Engineer: The target is the H-NS histone from Burkholderia: MSQYAKIKAQIAELQAQAEEARRREVEAVIAELQEKIVEYGLTAQDLGFAERARRGRPPKKGPLPPKYRDPKTGSTWSGRGKPPHWISGKNRDRFLID

The starting minibinder has 75 residues: SMRDVARAIRYELRAVAAFSAYDPKRQPRYLRRARGYINRIRERKMRSALRRILQALEPIAELDALMARLNRQHQ

Predicted starting complex, target first:
Amino acid sequence: MSQYAKIKAQIAELQAQAEEARRREVEAVIAELQEKIVEYGLTAQDLGFAERARRGRPPKKGPLPPKYRDPKTGSTWSGRGKPPHWISGKNRDRFLID
Amino acid sequence: SMRDVARAIRYELRAVAAFSAYDPKRQPRYLRRARGYINRIRERKMRSALRRILQALEPIAELDALMARLNRQHQ
Repeated sequence: MSQYAKIKAQIAELQAQAEEARRREVEAVIAELQEKIVEYGLTAQDLGFAERARRGRPPKKGPLPPKYRDPKTGSTWSGRGKPPHWISGKNRDRFLID
Repeated sequence: SMRDVARAIRYELRAVAAFSAYDPKRQPRYLRRARGYINRIRERKMRSALRRILQALEPIAELDALMARLNRQHQ
């Protein structure tokens, strides 16, 4: 086997070793994070996953208390999810019901 | 507080997902957010443990960003 071919094979092996090491290090971090989650009794809600992932979309306006009101039309918005056009990109403080 | 612990772990988990997806642009943003919440943790044992996890991830993020830059330079 030529010296060039031997060196190319060594480079390929080192690249494979580096990818495996990276994978193992990330997996070790995952395991340690899981251990801390269990140790401290953290739930999906504590981590902010369950409520947002449950439907995959913003909450409906009807069940939530309104936070903002359009004074021109009387429309309301809870402040959660996609903002309506009448408040989008504007200073929200102007529309507070409070 | 437990709220800061949960948020720190949330962003470390998000960083891990970005590592698994080979997304080097998101890795430093999530790690920076995790660091901010870790620094607010008052319990020294938990703060140190989450800092150790952060320190294990930071060199990988730096190498991923370097490899992405080098690949771009060869195009």

Where do they meet?

Analyst: At a mostly helical site on the target, where V26, V29, I30, L33, I37, Y40, L42, L47 and F49 offer nonpolar surface beside charged R22, E32 and K36. The binder covers it mainly with helices 1 and 3. However plausible, these structures and binding effects are computed, not measured.

Engineer: Do the binder changes S20→Q and A49→D reduce affinity?

Analyst: No, they raise predicted affinity. In helix 3, D49 forms a salt bridge with target K36 and a hydrogen bond to target Y40, where alanine made little contact. Q20 only grazes target V26 and I30. The charge pairing may help, but neither change is isolated. This becomes the parent sequence.

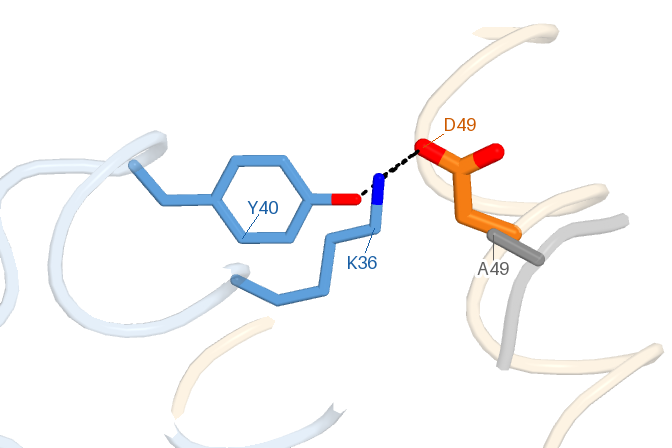
A49→D beside target K36 and Y40, with the old side chain gray, the new one orange and target residues blue. Dashes in these pictures mark polar contacts in a single prediction; the discussion ignores those that don't recur across predictions.

Engineer: Would E12→K, Q20→M, D49→W and L50→V compromise the binder's hold?

Analyst: Yes, severely, the prediction says. No reliable pose emerges. Tryptophan cannot keep the salt bridge to target K36, and valine may reach target Y40 less well than leucine, but the cause is uncertain.

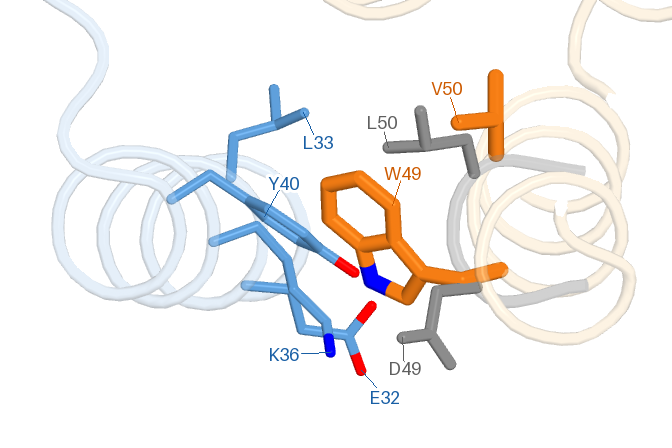
D49→W and L50→V with target E32, L33, K36 and Y40.

Engineer: By your estimate, do M2→V and I9→Q strengthen, weaken or preserve binding?

Analyst: They weaken it greatly, by this estimate, leaving no dependable pose. In the parent sequence, I9 of helix 1 nestles against target L33, I37, Y40 and L47. A polar amide probably suits that greasy patch poorly.

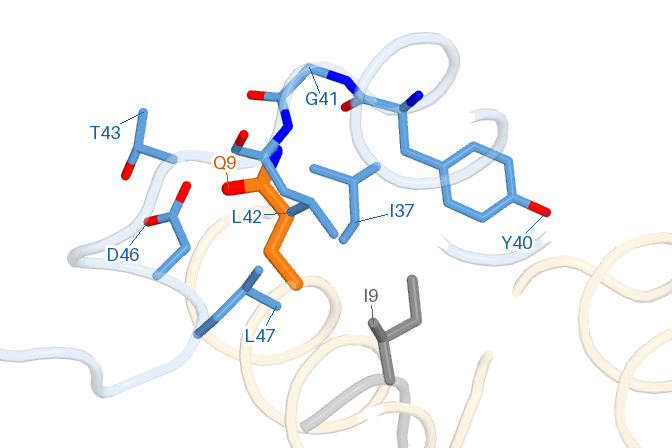
I9→Q laid onto the parent sequence's pose, near target I37, Y40 and L47.

Engineer: Do V5→A, F19→I, Y22→N and Y37→A lower affinity?

Analyst: No, predicted affinity stays about level. I19 loses packing on target V26 but keeps the backbone hydrogen bond to target R22. Binder N22 trades tyrosine's contacts with target E19 and R22 for a hydrogen bond to the latter. A5 still meets target Y40, and binder position 37 makes no steady contact. The parent sequence stands.

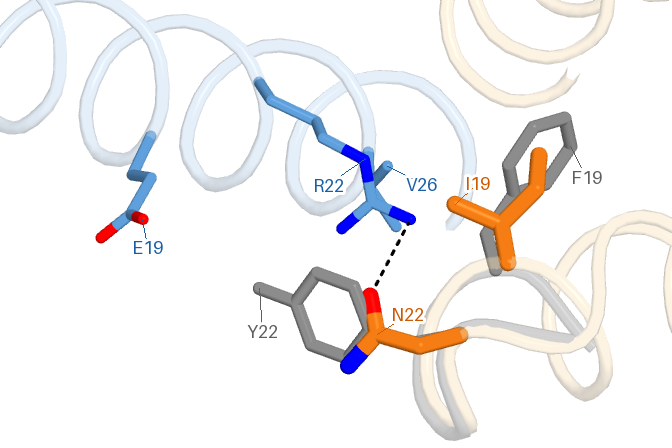
F19→I and Y22→N with target E19, R22 and V26.

Engineer: Would L13→V, V16→M, M46→Q and I53→V loosen the hold?

Analyst: Yes, a large loss is expected. V13 and V53 both lose packing against target L33. M16 reaches target V29 and L33 as well as I30, but that apparently cannot make up for the shortened side chains, or is itself a poor fit.

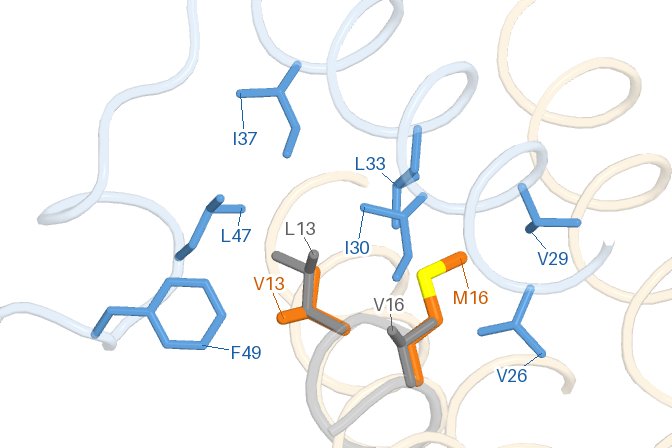
V16→M and L13→V with target V29, I30, L33 and F49.

Engineer: What is your estimate for V5→Y, I9→Y, Y22→W and K45→Y?

Analyst: Much weaker predicted binding, with no trustworthy pose. Binder V5 and I9 both lie against target Y40, so two added rings may crowd it. Y45 also cannot keep lysine's salt bridge to target E39.

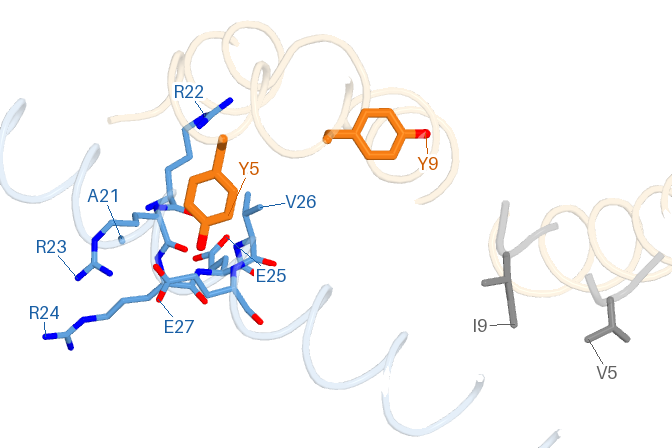
I9→Y and V5→Y laid onto the parent sequence's pose, with target A21 through E27.

Engineer: Do R10→K and I60→T reduce affinity?

Analyst: Yes, modelled affinity falls. K10 only brushes target L47, where arginine packed. T60 still meets target R22, though with less nonpolar surface. Either loss could matter.

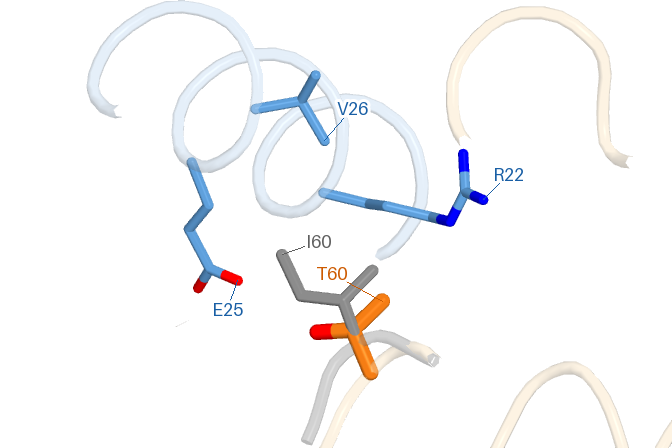
I60→T with target R22, E25 and V26.

Engineer: Would L50→Y and I60→V compromise the hold?

Analyst: Yes, the predicted hold is far weaker. Y50 adds contacts with target L33 and K36, but binder I9 loses target L33 and Y40, and binder V5 also leaves that tyrosine. The new ring seems to displace helix 1's packing. V60 stays on target R22.

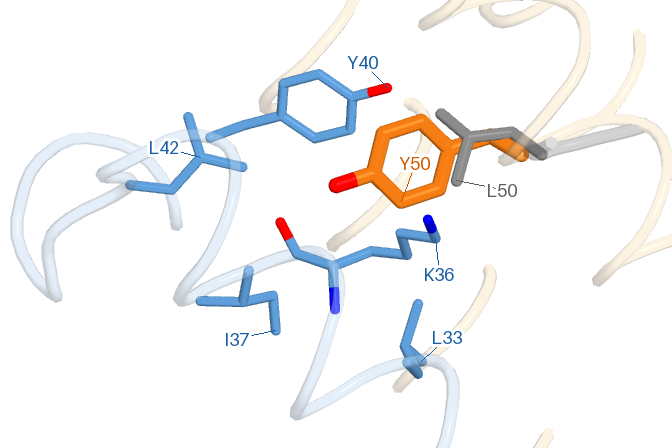
L50→Y with target L33, K36 and Y40.

Engineer: Do you expect I9→D and I60→A to strengthen, weaken or preserve binding?

Analyst: I expect them to weaken it sharply. The binder cannot be placed with confidence. Burying aspartate's charge among target L33, I37 and L47 is probably costly, and alanine offers target R22 little to lean on.

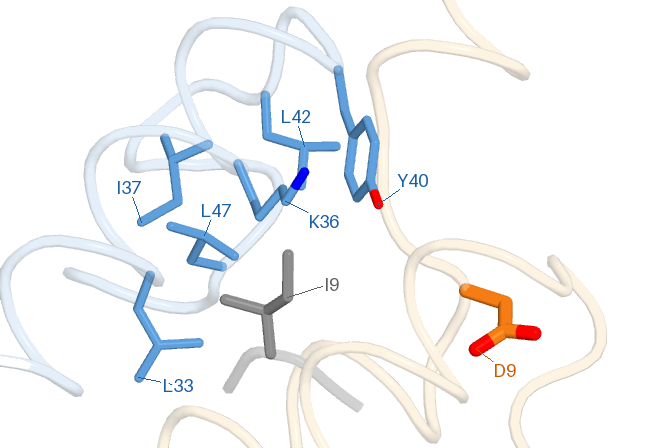
I9→D laid onto the parent sequence's pose, near target L33, I37, Y40 and L47.

Engineer: Do V5→G, R10→L, L13→Q and Q27→S cost affinity?

Analyst: Yes, a great deal, as modelled. The pose shifts and none of the four keeps a steady contact. Helix 1 thereby gives up packing on target Y40, L47, L33 and F49, plausibly in part because glycine has no side chain and glutamine is polar.

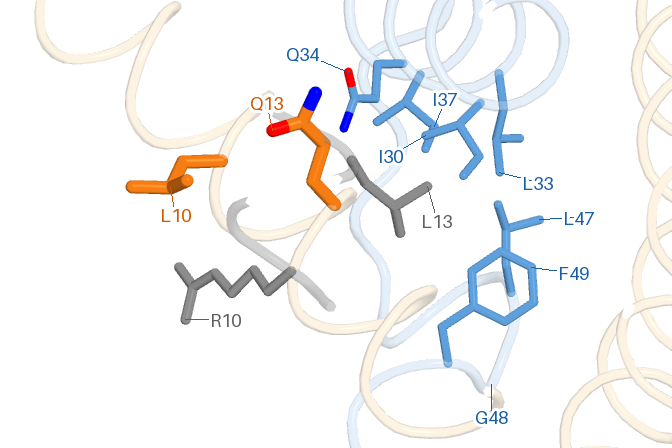
L13→Q and R10→L with target L33, L47 and F49.

Engineer: Would I9→Q, Q27→M, L50→G and D64→E undermine the hold?

Analyst: Yes, the computed loss is large, and no pose is convincing. Glutamine again replaces the binder's nonpolar I9, while glycine removes a side chain that rested on target Y40. Whether E64 keeps the salt bridge to target R22 is unknown.

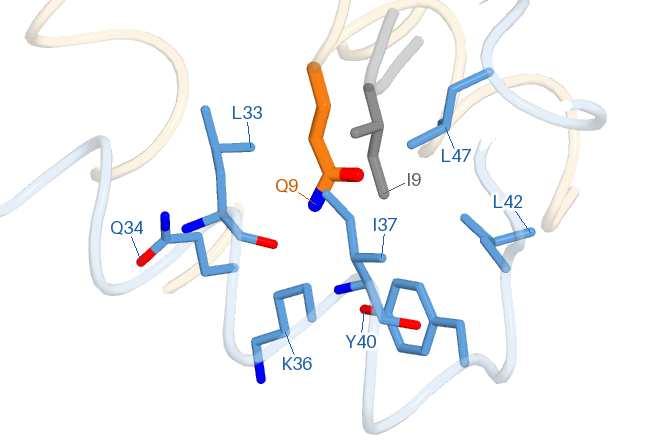
I9→Q laid onto the parent sequence's pose, among target L33, I37, Y40 and L47.

Engineer: How do you estimate E12→K and V16→F affect binding?

Analyst: They weaken it greatly, by this estimate. K12 still touches target L33, and F16 spreads from target I30 onto V29 and L33. Yet binder R10 loses target L47, and binder Y22 loses target E19. The ring may wedge the helices apart, though the charge reversal could contribute.

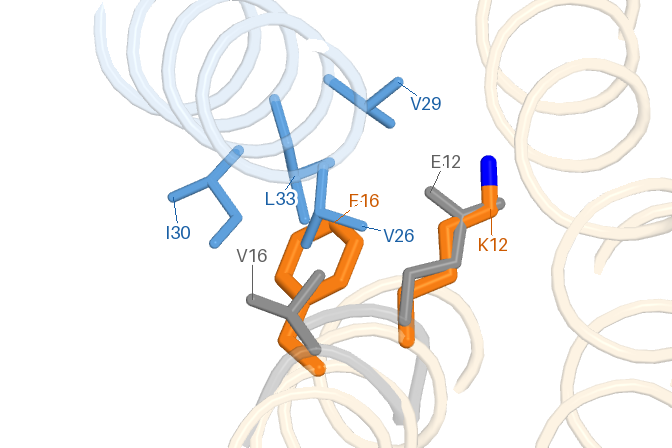
V16→F and E12→K with target V29, I30 and L33.

Engineer: Do R35→K, E43→S, R52→K and L63→G reduce affinity?

Analyst: No, predicted affinity is about the same. K52 drops arginine's salt bridge to target E32, but also its closeness to the like-charged target K36, so the effects may cancel. The other three make no steady contact. The parent sequence stays.

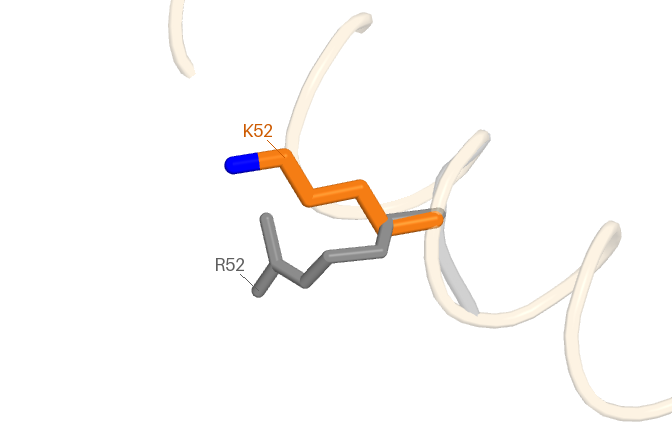
R52→K, with the earlier binder laid onto the new pose and no target residue close enough to draw.

Engineer: Would E12→S, F19→Y, Q20→S and P59→A compromise the hold?

Analyst: Yes, it is predicted to loosen. Y19 loses packing on target V26, S20 no longer grazes target I30, and binder D49 loses its hydrogen bond to target Y40. S12 remains on target L33. No single cause stands out.

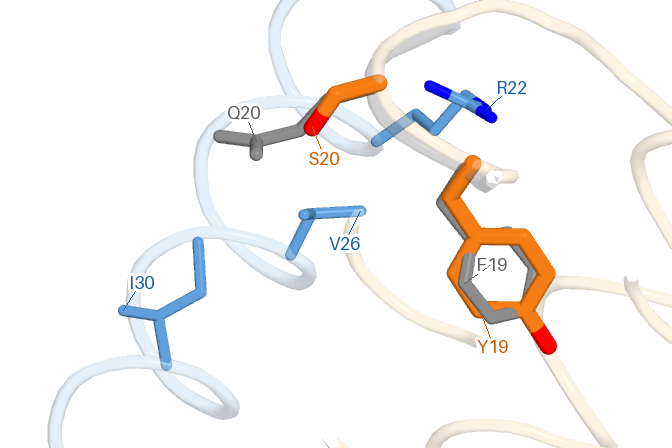
F19→Y and Q20→S with target R22, V26 and I30.

Engineer: What is your best estimate for I9→V and L13→Y?

Analyst: Weaker binding, as computed. V9 keeps target I37, Y40 and L47 and adds L42, while Y13 keeps target F49. Both lose target L33, which may explain the decline.

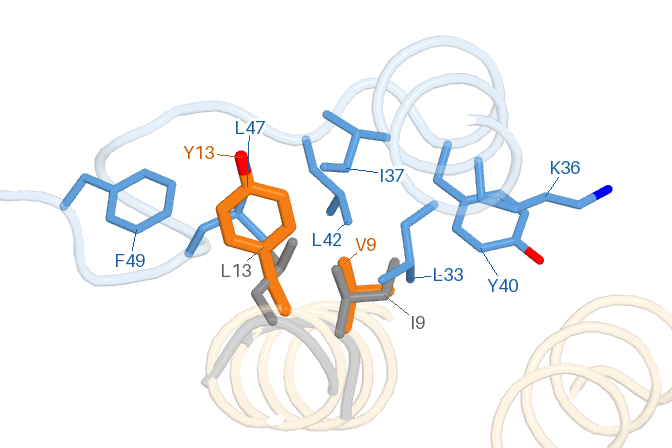
I9→V and L13→Y with target L33, I37, Y40, L47 and F49.

Engineer: Do R3→I, R14→L, F19→I and R35→G reduce affinity?

Analyst: No, predicted affinity rises. L14 packs against target F49, where arginine had no steady contact, and binder R10 joins it. I19 loses target V26, which binder Q20 now covers. I3 and G35 stay off the interface. Covering target F49 is a plausible cause, though not isolated. This design becomes the parent sequence.

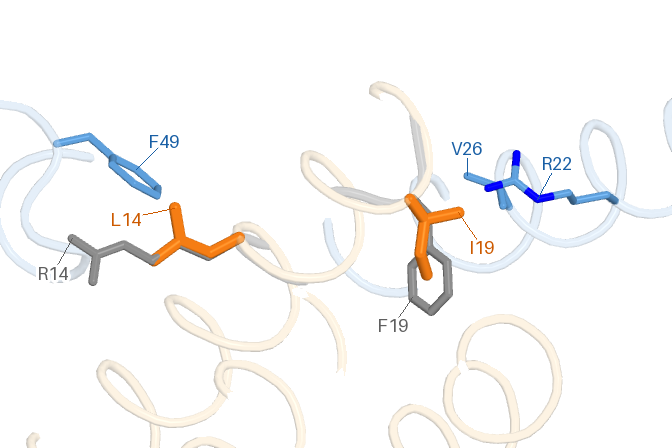
F19→I and R14→L with target R22, V26 and F49.

Engineer: Would I9→W, M46→V, D49→I and R52→N compromise the hold?

Analyst: Yes, the expected loss is large, with no reliable pose. Tryptophan is probably too big for isoleucine's place beside target I37 and Y40, and the side chains that paired with target K36 and E32 lose their charges.

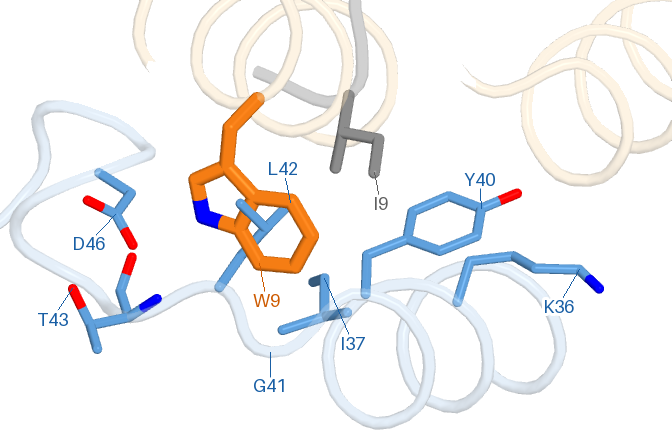
I9→W laid onto the parent sequence's pose, near target I37, Y40 and L42.

Engineer: Do I19→F, D49→A, P59→R and L63→G strengthen, weaken or preserve binding?

Analyst: They roughly preserve it, by this estimate. F19 keeps the backbone bond to target R22, and R59 and G63 make no steady contact. A49 gives up the salt bridge to target K36, suggesting that it is dispensable here. These changes are not carried forward.

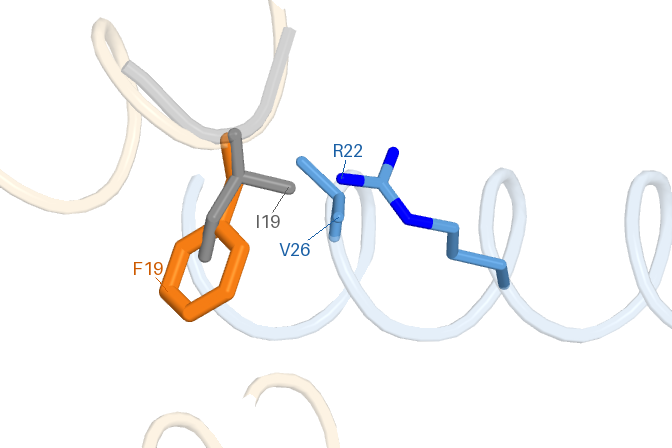
I19→F with target R22 and V26.

Engineer: Which design is best overall?

Analyst: The one carrying R3→I, R14→L, F19→I, S20→Q, R35→G and A49→D, predicted to bind far better than the start: SMIDVARAIRYELLAVAAIQAYDPKRQPRYLRRAGGYINRIRERKMRSDLRRILQALEPIAELDALMARLNRQHQ

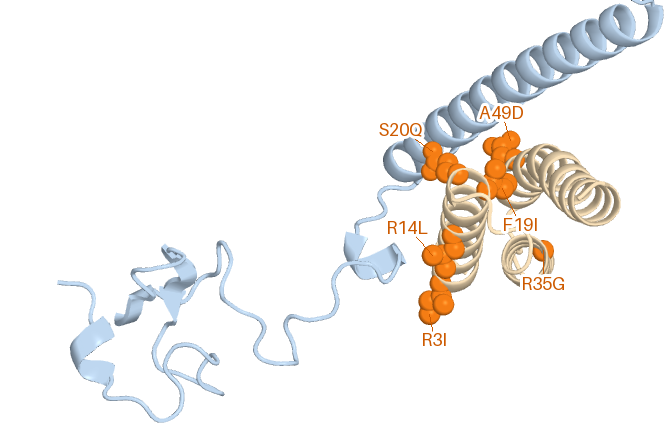
The final complex, target pale blue and binder pale orange, with side chains that differ from the start as orange spheres.

Engineer: What does this target want from a binder?

Analyst: The predictions favor medium-sized nonpolar side chains along helix 1: I9 against target L33, I37, Y40 and L47, L13 against target L33 and F49, V16 on target I30, and probably L14 on target F49. They also favor keeping binder R10 and Q20, along with M46, L50, I53 and I60 in helix 3. Binder position 19 accepts isoleucine or phenylalanine, and the salt bridges from positions 49 and 52 each look optional.

Because the changes come in groups, single positions are judged by inference. Still, the predictions disfavor polar or aromatic residues at binder positions 9 and 13, extra bulk at 16 and 50, and changes that pull existing packing away from target L33.